# Substitutions in a minibinder for a copper-binding helical bundle

The target, a four-helix bundle copper-binding protein from Clostridium: MRVATMTTNNYQRCIDECNRCAKVCYECFEACVNEPDLNTKGNLVKTLMECAKMCEMLAELMSINDQFAKEHCRFCASICDKCAQECGIFKDDHYQKCAQECSACAKECRKISDM

The starting binder, 91 residues long: TRLIAEFAKIMEKMKEALRRLDDDDDDDDDDEELEEEIFGYAIEIIVLLNEAFDEGIISLKEFFKLLDRIFGFFKEVVRIIKRKMRRRRRR

The site is mostly helical. Target residues F29, V45, M49, M54, M57, L61, I64 and F75 supply nonpolar surface, interspersed with K46, E50, K53, E60, E71 and H72, while a target loop presents N65 through F68. The binder meets this surface with its second and third helices.

All structures and binding effects here are computed predictions rather than measurements. Each variant is made from, and compared with, the incumbent, meaning the best design so far. Substitutions are always in the binder, and target residues are identified as such.

## 1. Variant F53Y

Is predicted binding worse or better with F53Y?

Prediction: Neither; it is about the same, and the starting design stays. In helix 2, either ring lies against target K46. The tyrosine hydroxyl adds a hydrogen bond to target N43, which may bring little because both partners could otherwise bond with water.

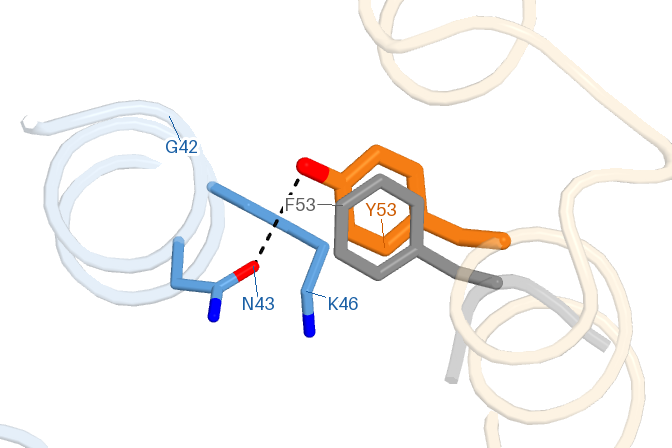
F53Y beside target G42, N43 and K46, with the old side chain gray, the new one orange and target residues blue. These views use one predicted model apiece and draw its polar contacts as dashes; the text follows the consensus of the predictions, so the two can differ.

## 2. Variant E36D, L60H, F63D, V78K

Would E36D, L60H, F63D and V78K hurt the binder's modelled grip?

Prediction: Yes, severely, so the incumbent stays. Originally E36 meets target F68 and E71, L60 and F63 rest on target K46, and V78 touches target E60 and I64. The variant cannot be placed reliably, so its contacts are unknown. Making nonpolar interface positions polar or charged is a plausible cause.

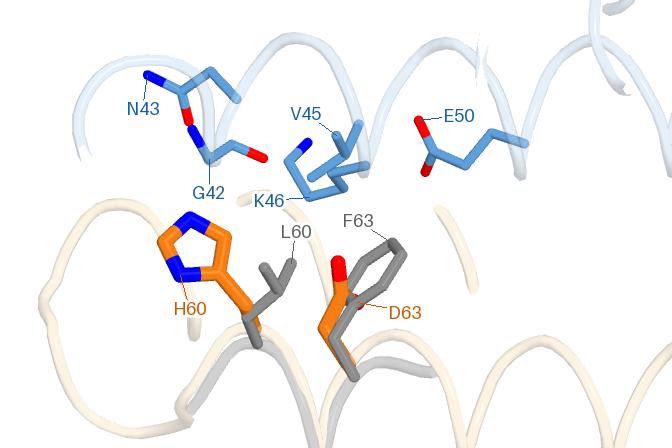
L60H and F63D, overlaid on the earlier design's pose, near target V45, K46 and E50.

## 3. Variant A42F

A42F: keep or toss, for predicted binding?

Prediction: Keep; binding is expected to improve, and this becomes the incumbent. Alanine at this helix 2 position makes no lasting contact, whereas phenylalanine reaches target M54, M57 and H72. Flexible methionines fit well around aromatic rings, so the gain probably comes from filling unused nonpolar space.

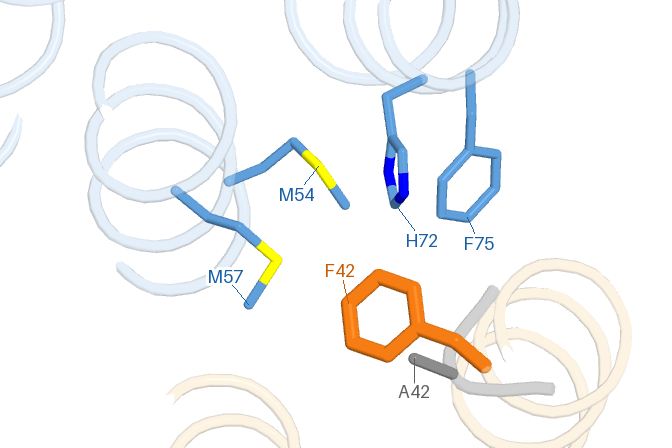
A42F with target M54, M57, H72 and F75.

## 4. Variant I46N, F53M, F63T, F71Y

Is predicted binding worse or better with I46N, F53M, F63T and F71Y?

Prediction: Worse, and none is kept. N46, M53 and Y71 retain their predecessors' partners, though N46 now sets a polar amide against target F75. T63 still touches target K46 but loses target E50, and binder N50 loses its hydrogen bond to that lysine. Poorer nonpolar packing may contribute, but no single cause is isolated.

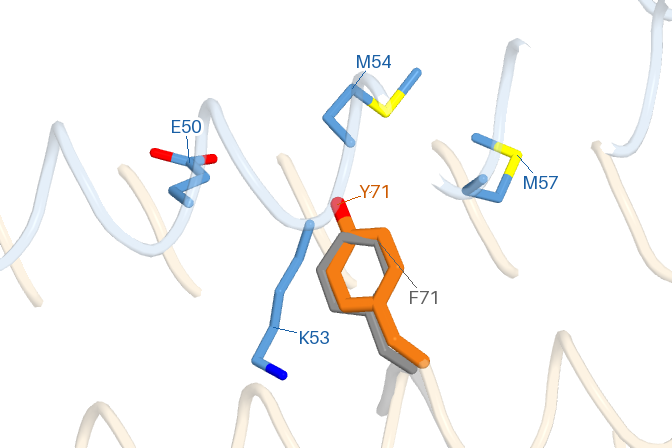
F71Y among target E50, K53, M54 and M57.

## 5. Variant E35V, I43V, N50R, F63W

Would E35V, I43V, N50R and F63W weaken the modelled hold on the target?

Prediction: Yes, greatly; the incumbent stands. N50 in helix 2 hydrogen-bonds to target K46 and E50. Arginine forms a salt bridge with that glutamate but brings positive charge near target K46 and K82. V43 stays on target F75, while V35 adds target L61 and W63 adds target M49. Repulsion or crowding may outweigh these additions.

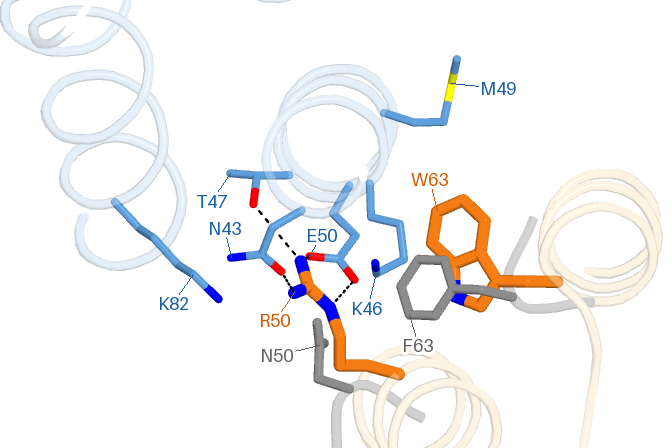
N50R and F63W near target K46, M49, E50 and K82.

## 6. Variant D54E, F63L, L67M, K82R

D54E, F63L, L67M and K82R: keep or toss?

Prediction: Toss; computed binding is far worse. Position 54 remains peripheral, M67 retains leucine's partners, and R82 preserves the salt bridge to target E60 while adding a hydrogen bond to target S63. However, L63 loses target E50, and binder F42 loses target M54. These modest shifts do not readily explain so large a drop.

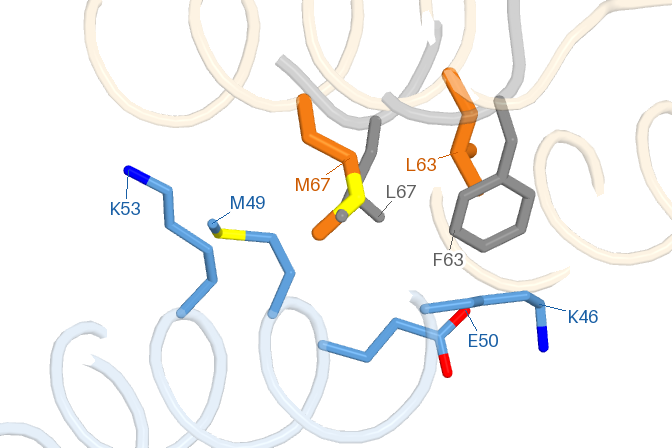
L67M and F63L with target K46, M49, E50 and K53.

## 7. Variant D27T, F39V, F53Y, V78I

Is predicted binding worse or better with D27T, F39V, F53Y and V78I?

Prediction: Better, and all four join A42F in the incumbent. V39 in helix 2 keeps target E71 and H72 and adds target F68. In helix 3, the larger I78 extends from target E60 to L61. Y53 again bonds to target N43, while loop position 27 has no stable contact. Since F53Y alone is neutral earlier, improved fit at 39 or 78 is the likelier explanation.

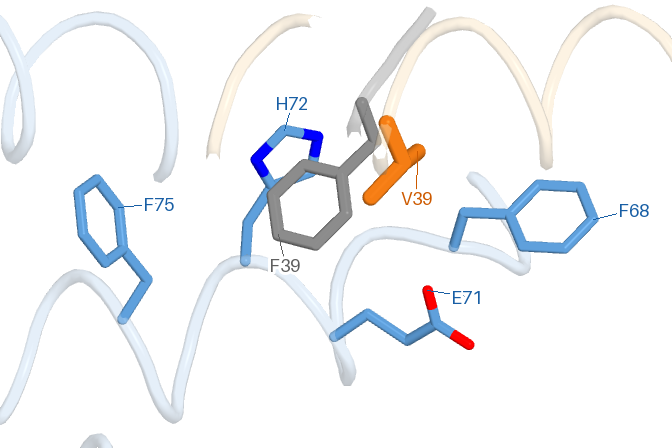
F39V beside target F68, E71, H72 and F75.

## 8. Variant M85Q

Would M85Q hurt the binder's modelled grip?

Prediction: No, it should hold steady, and M85 stays. This helix 3 methionine only grazes target I64, whereas glutamine hydrogen-bonds to that residue's backbone. At the rim of the site, such a bond may merely replace one to water.

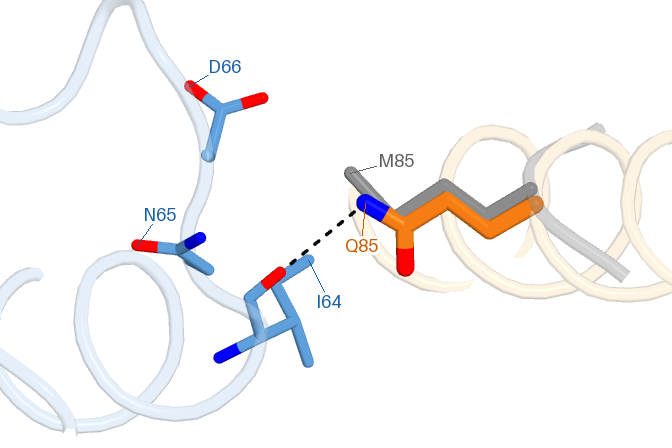
M85Q next to target I64, N65 and D66.

## 9. Variant E35D, F42Y, L60A, K82Q

E35D, F42Y, L60A and K82Q: keep or toss?

Prediction: Toss; modelled binding worsens. Y42 gains a hydrogen bond to target H72 but gives up target M54 and M57. A60 scarcely reaches target K46, and Q82 forfeits the salt bridge to target E60. D35 adds a hydrogen bond to target Q67, but the new polar links apparently fail to repay the losses.

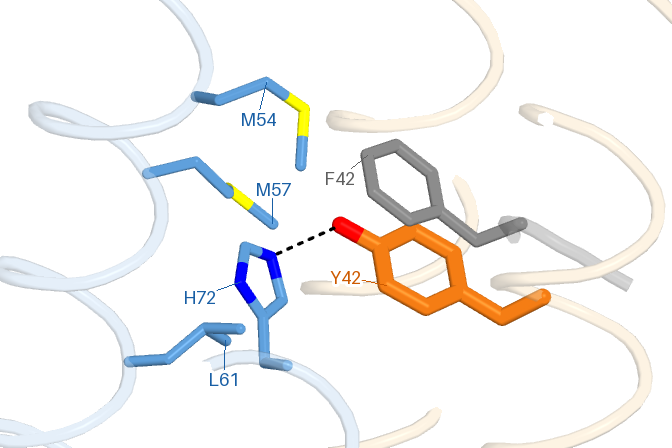
F42Y with target M54, M57, L61 and H72.

## 10. Variant V39E, I46Q, F71N, M85H

Is predicted binding worse or better with V39E, I46Q, F71N and M85H?

Prediction: Worse, leaving the incumbent in place. F71 in helix 3 covers target K53, M54 and M57, a patch that asparagine hardly reaches. E39 and Q46 put polar groups against target F68 and F75, respectively. Lost hydrophobic packing probably outweighs the new hydrogen bonds from E39 to target H72 and from H85 to target D66.

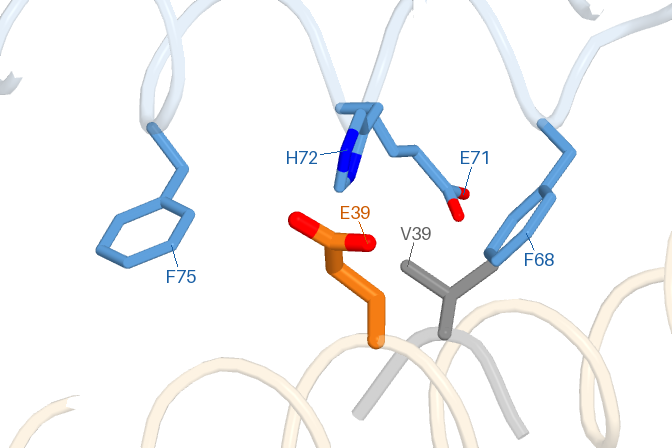
V39E among target F68, E71, H72 and F75.

## 11. Variant K82F

Would K82F loosen the modelled grip on the target?

Prediction: No, it is about level, and the lysine is retained. Binder K82, in helix 3, pairs with target E60 and leans on target I64. Phenylalanine keeps only the latter contact, while binder I78 and I81 gain packing nearby. Either the salt bridge matters little or that packing compensates.

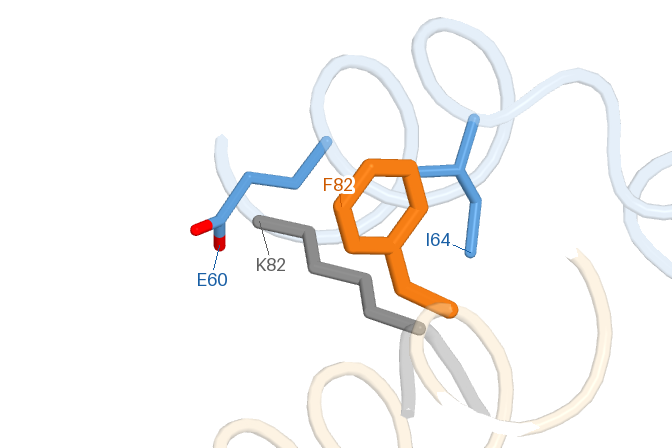
K82F beside target E60 and I64.

## 12. Variant Y53F

Y53F: keep or toss, for predicted binding?

Prediction: Either; computed binding is essentially unaffected, so Y53 remains. The reversal removes the hydrogen bond to target N43 and leaves the ring on target K46. Together with variant 1, this suggests that the hydroxyl is dispensable and that the gain in variant 7 arises from its other substitutions.

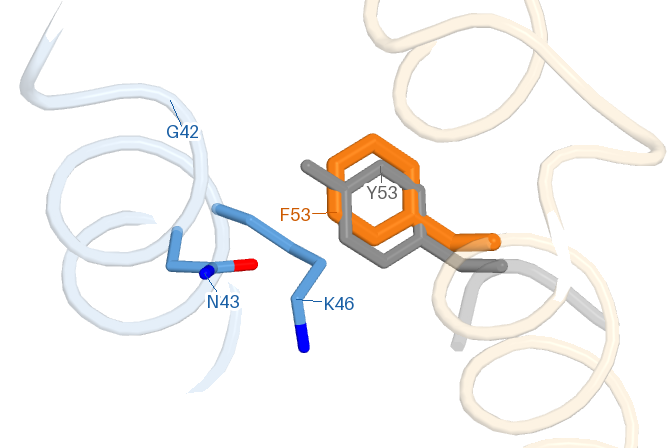
Y53F near target G42, N43 and K46.

## 13. Variant E32P, E36G, F64L, E76R

Is predicted binding worse or better with E32P, E36G, F64L and E76R?

Prediction: Worse, so all are dropped. F64 in helix 3 spans target F29, V45, K46 and M49, of which leucine reaches only the methionine. P32 and G36 largely let go of target Q67 and F68, and position 76 stays off the interface. Reduced packing may be responsible, as may the tendency of proline and glycine to destabilize helices.

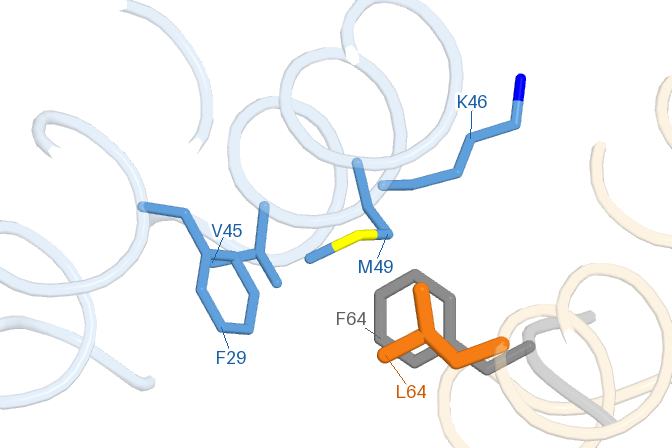
F64L with target F29, V45, K46 and M49.

## 14. Variant F42V

Would F42V hurt the binder's modelled grip?

Prediction: Yes, it would weaken it, and F42 stays. Where the ring meets target M54, M57 and H72, valine merely brushes target M57. This lone substitution complements variant 3: nonpolar character seems insufficient at position 42 without the size to reach the target.

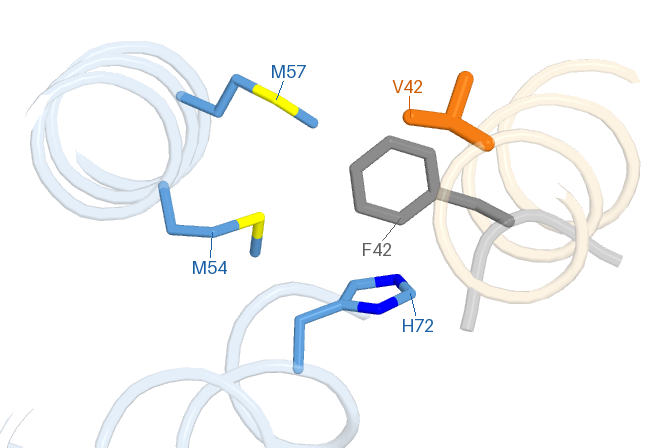
F42V beside target M54, M57 and H72.

## 15. Variant F71Y

F71Y: keep or toss, for predicted binding?

Prediction: Toss; binding is expected to worsen. Tyrosine stays on target K53 and M57 and hydrogen-bonds to target E56, but leaves target M54. Binder F42 also loses target M54 and H72. In variant 4, Y71 keeps the original partners, so this rearrangement depends on context, but the hydroxyl seems a poor match for this methionine-rich patch.

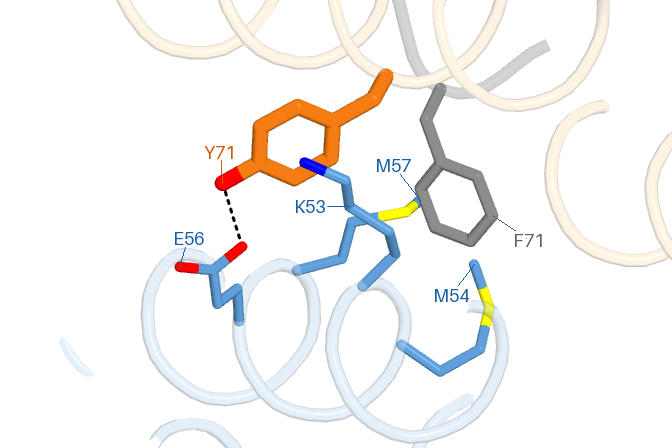
F71Y with target K53, M54, E56 and M57.

## 16. Variant E36G, I43V, F64H, L67I

Is predicted binding worse or better with E36G, I43V, F64H and L67I?

Prediction: Far worse, and the incumbent holds. Like leucine before it, H64 keeps target M49 but loses target F29, V45 and K46. I67 loses target E50, and G36 only skims target F68, although V43 adds target H72. Variant 13 also combines E36G with the loss of F64, so both are suspects and their effects cannot be separated.

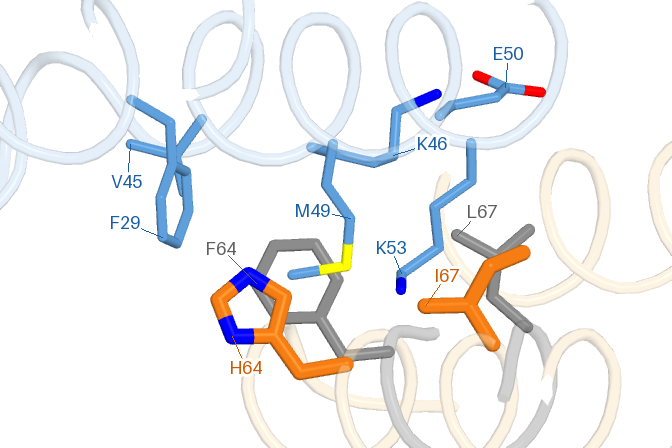
F64H and L67I near target F29, V45, K46, M49, E50 and K53.

## 17. Variant E35D, F42L, F74E, I81G

Would E35D, F42L, F74E and I81G weaken the modelled hold?

Prediction: Yes, sharply, so none carries forward. L42 makes only glancing contact with target M54 and H72, echoing the valine result. F74 in helix 3 touches target M57, L61 and H72, whereas glutamate retains just the methionine. D35 stays on target F68, and position 81 remains marginal. Lost packing, a charge against nonpolar surface and a helical glycine could all contribute.

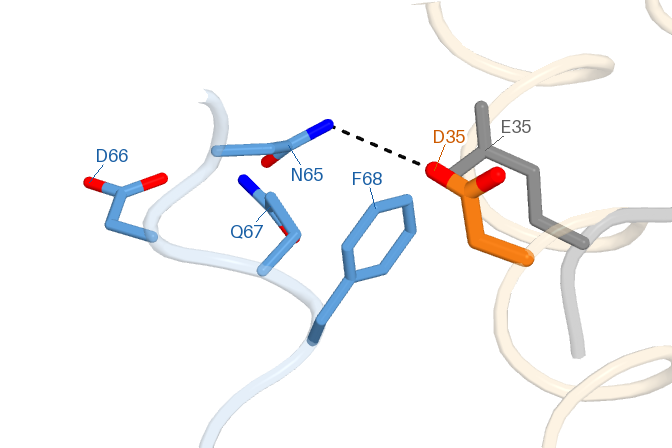
E35D beside target N65, D66, Q67 and F68.

## 18. Variant E12Q, D30E, E32T, F74M

E12Q, D30E, E32T and F74M: keep or toss?

Prediction: Keep; modelled binding improves, and all four enter the incumbent. In helix 2, E32 simply rests on target Q67, while threonine also hydrogen-bonds to it and reaches target F68. Binder E35 gains a bond to the same glutamine. M74 keeps target M57 but sheds target L61 and H72, and binder F42 now reaches target F75. Positions 12 and 30 make no consistent contact. A closer fit at the target loop or around F42 may explain the gain.

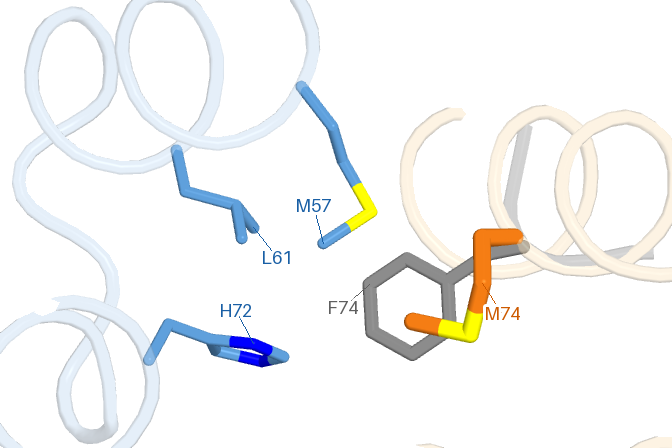
F74M with target M57, L61 and H72.

## 19. Variant E35D, F63L, F64V, K82A

Is predicted binding worse or better with E35D, F63L, F64V and K82A?

Prediction: Worse, and the incumbent is unchanged. V64 loses target F29, V45 and K46, D35 loses the hydrogen bond to target Q67, and A82 cannot pair with target E60. L63 stays on target K46. Since K82F tolerates losing that salt bridge, the smaller side chain at 64 is a stronger suspect, though unproven.

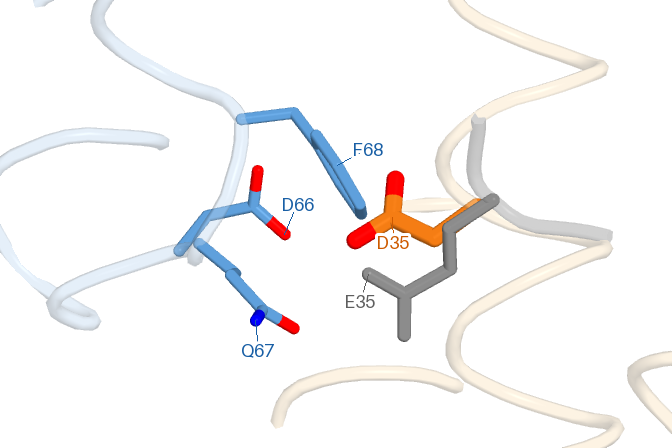
E35D near target D66, Q67 and F68.

## The resulting design

The best design is variant 18, carrying E12Q, D27T, D30E, E32T, F39V, A42F, F53Y, F74M and V78I. It is predicted to bind far better than the start, and its interface is modelled with confidence.

Its sequence: TRLIAEFAKIMQKMKEALRRLDDDDDTDDEDTELEEEIVGYFIEIIVLLNEAYDEGIISLKEFFKLLDRIFGFMKEVIRIIKRKMRRRRRR

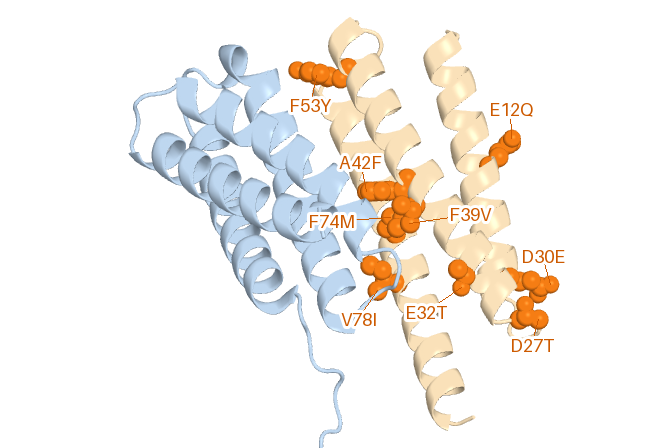
The whole final complex, with the target pale blue, the binder pale orange and side chains that differ from the start as orange spheres.

## What this target wants from a binder

The predictions most clearly favor phenylalanine at binder positions 42 and 71, against target M54 and M57. Single substitutions support both: alanine and valine fare worse at 42, as does tyrosine at 71. Phenylalanine also appears preferred at 64, where it reaches target F29 and V45, although that evidence comes only from combined substitutions.

Around these rings, the favored design places nonpolar I43, I46 and V47 on target F75, L60 and F63 along target K46, and L67 on target M49. Neutral N50 bonds to the oppositely charged target K46 and E50, and D68 pairs with target K53. Small polar T32 and nonpolar V39, M74 and I78 arrive in improved variants, without individual proof.

The predictions disfavor shrinking the rings at 42 and 64, making the nonpolar contacts polar and, less certainly, placing positive charge at 50 or glycine in the contacting helices. They are largely indifferent to the extra hydrogen bonds at 53 and 85, and to trading the salt bridge at 82 for a ring. Overall, they favor well-fitted nonpolar packing over additional polar bonds at the rim.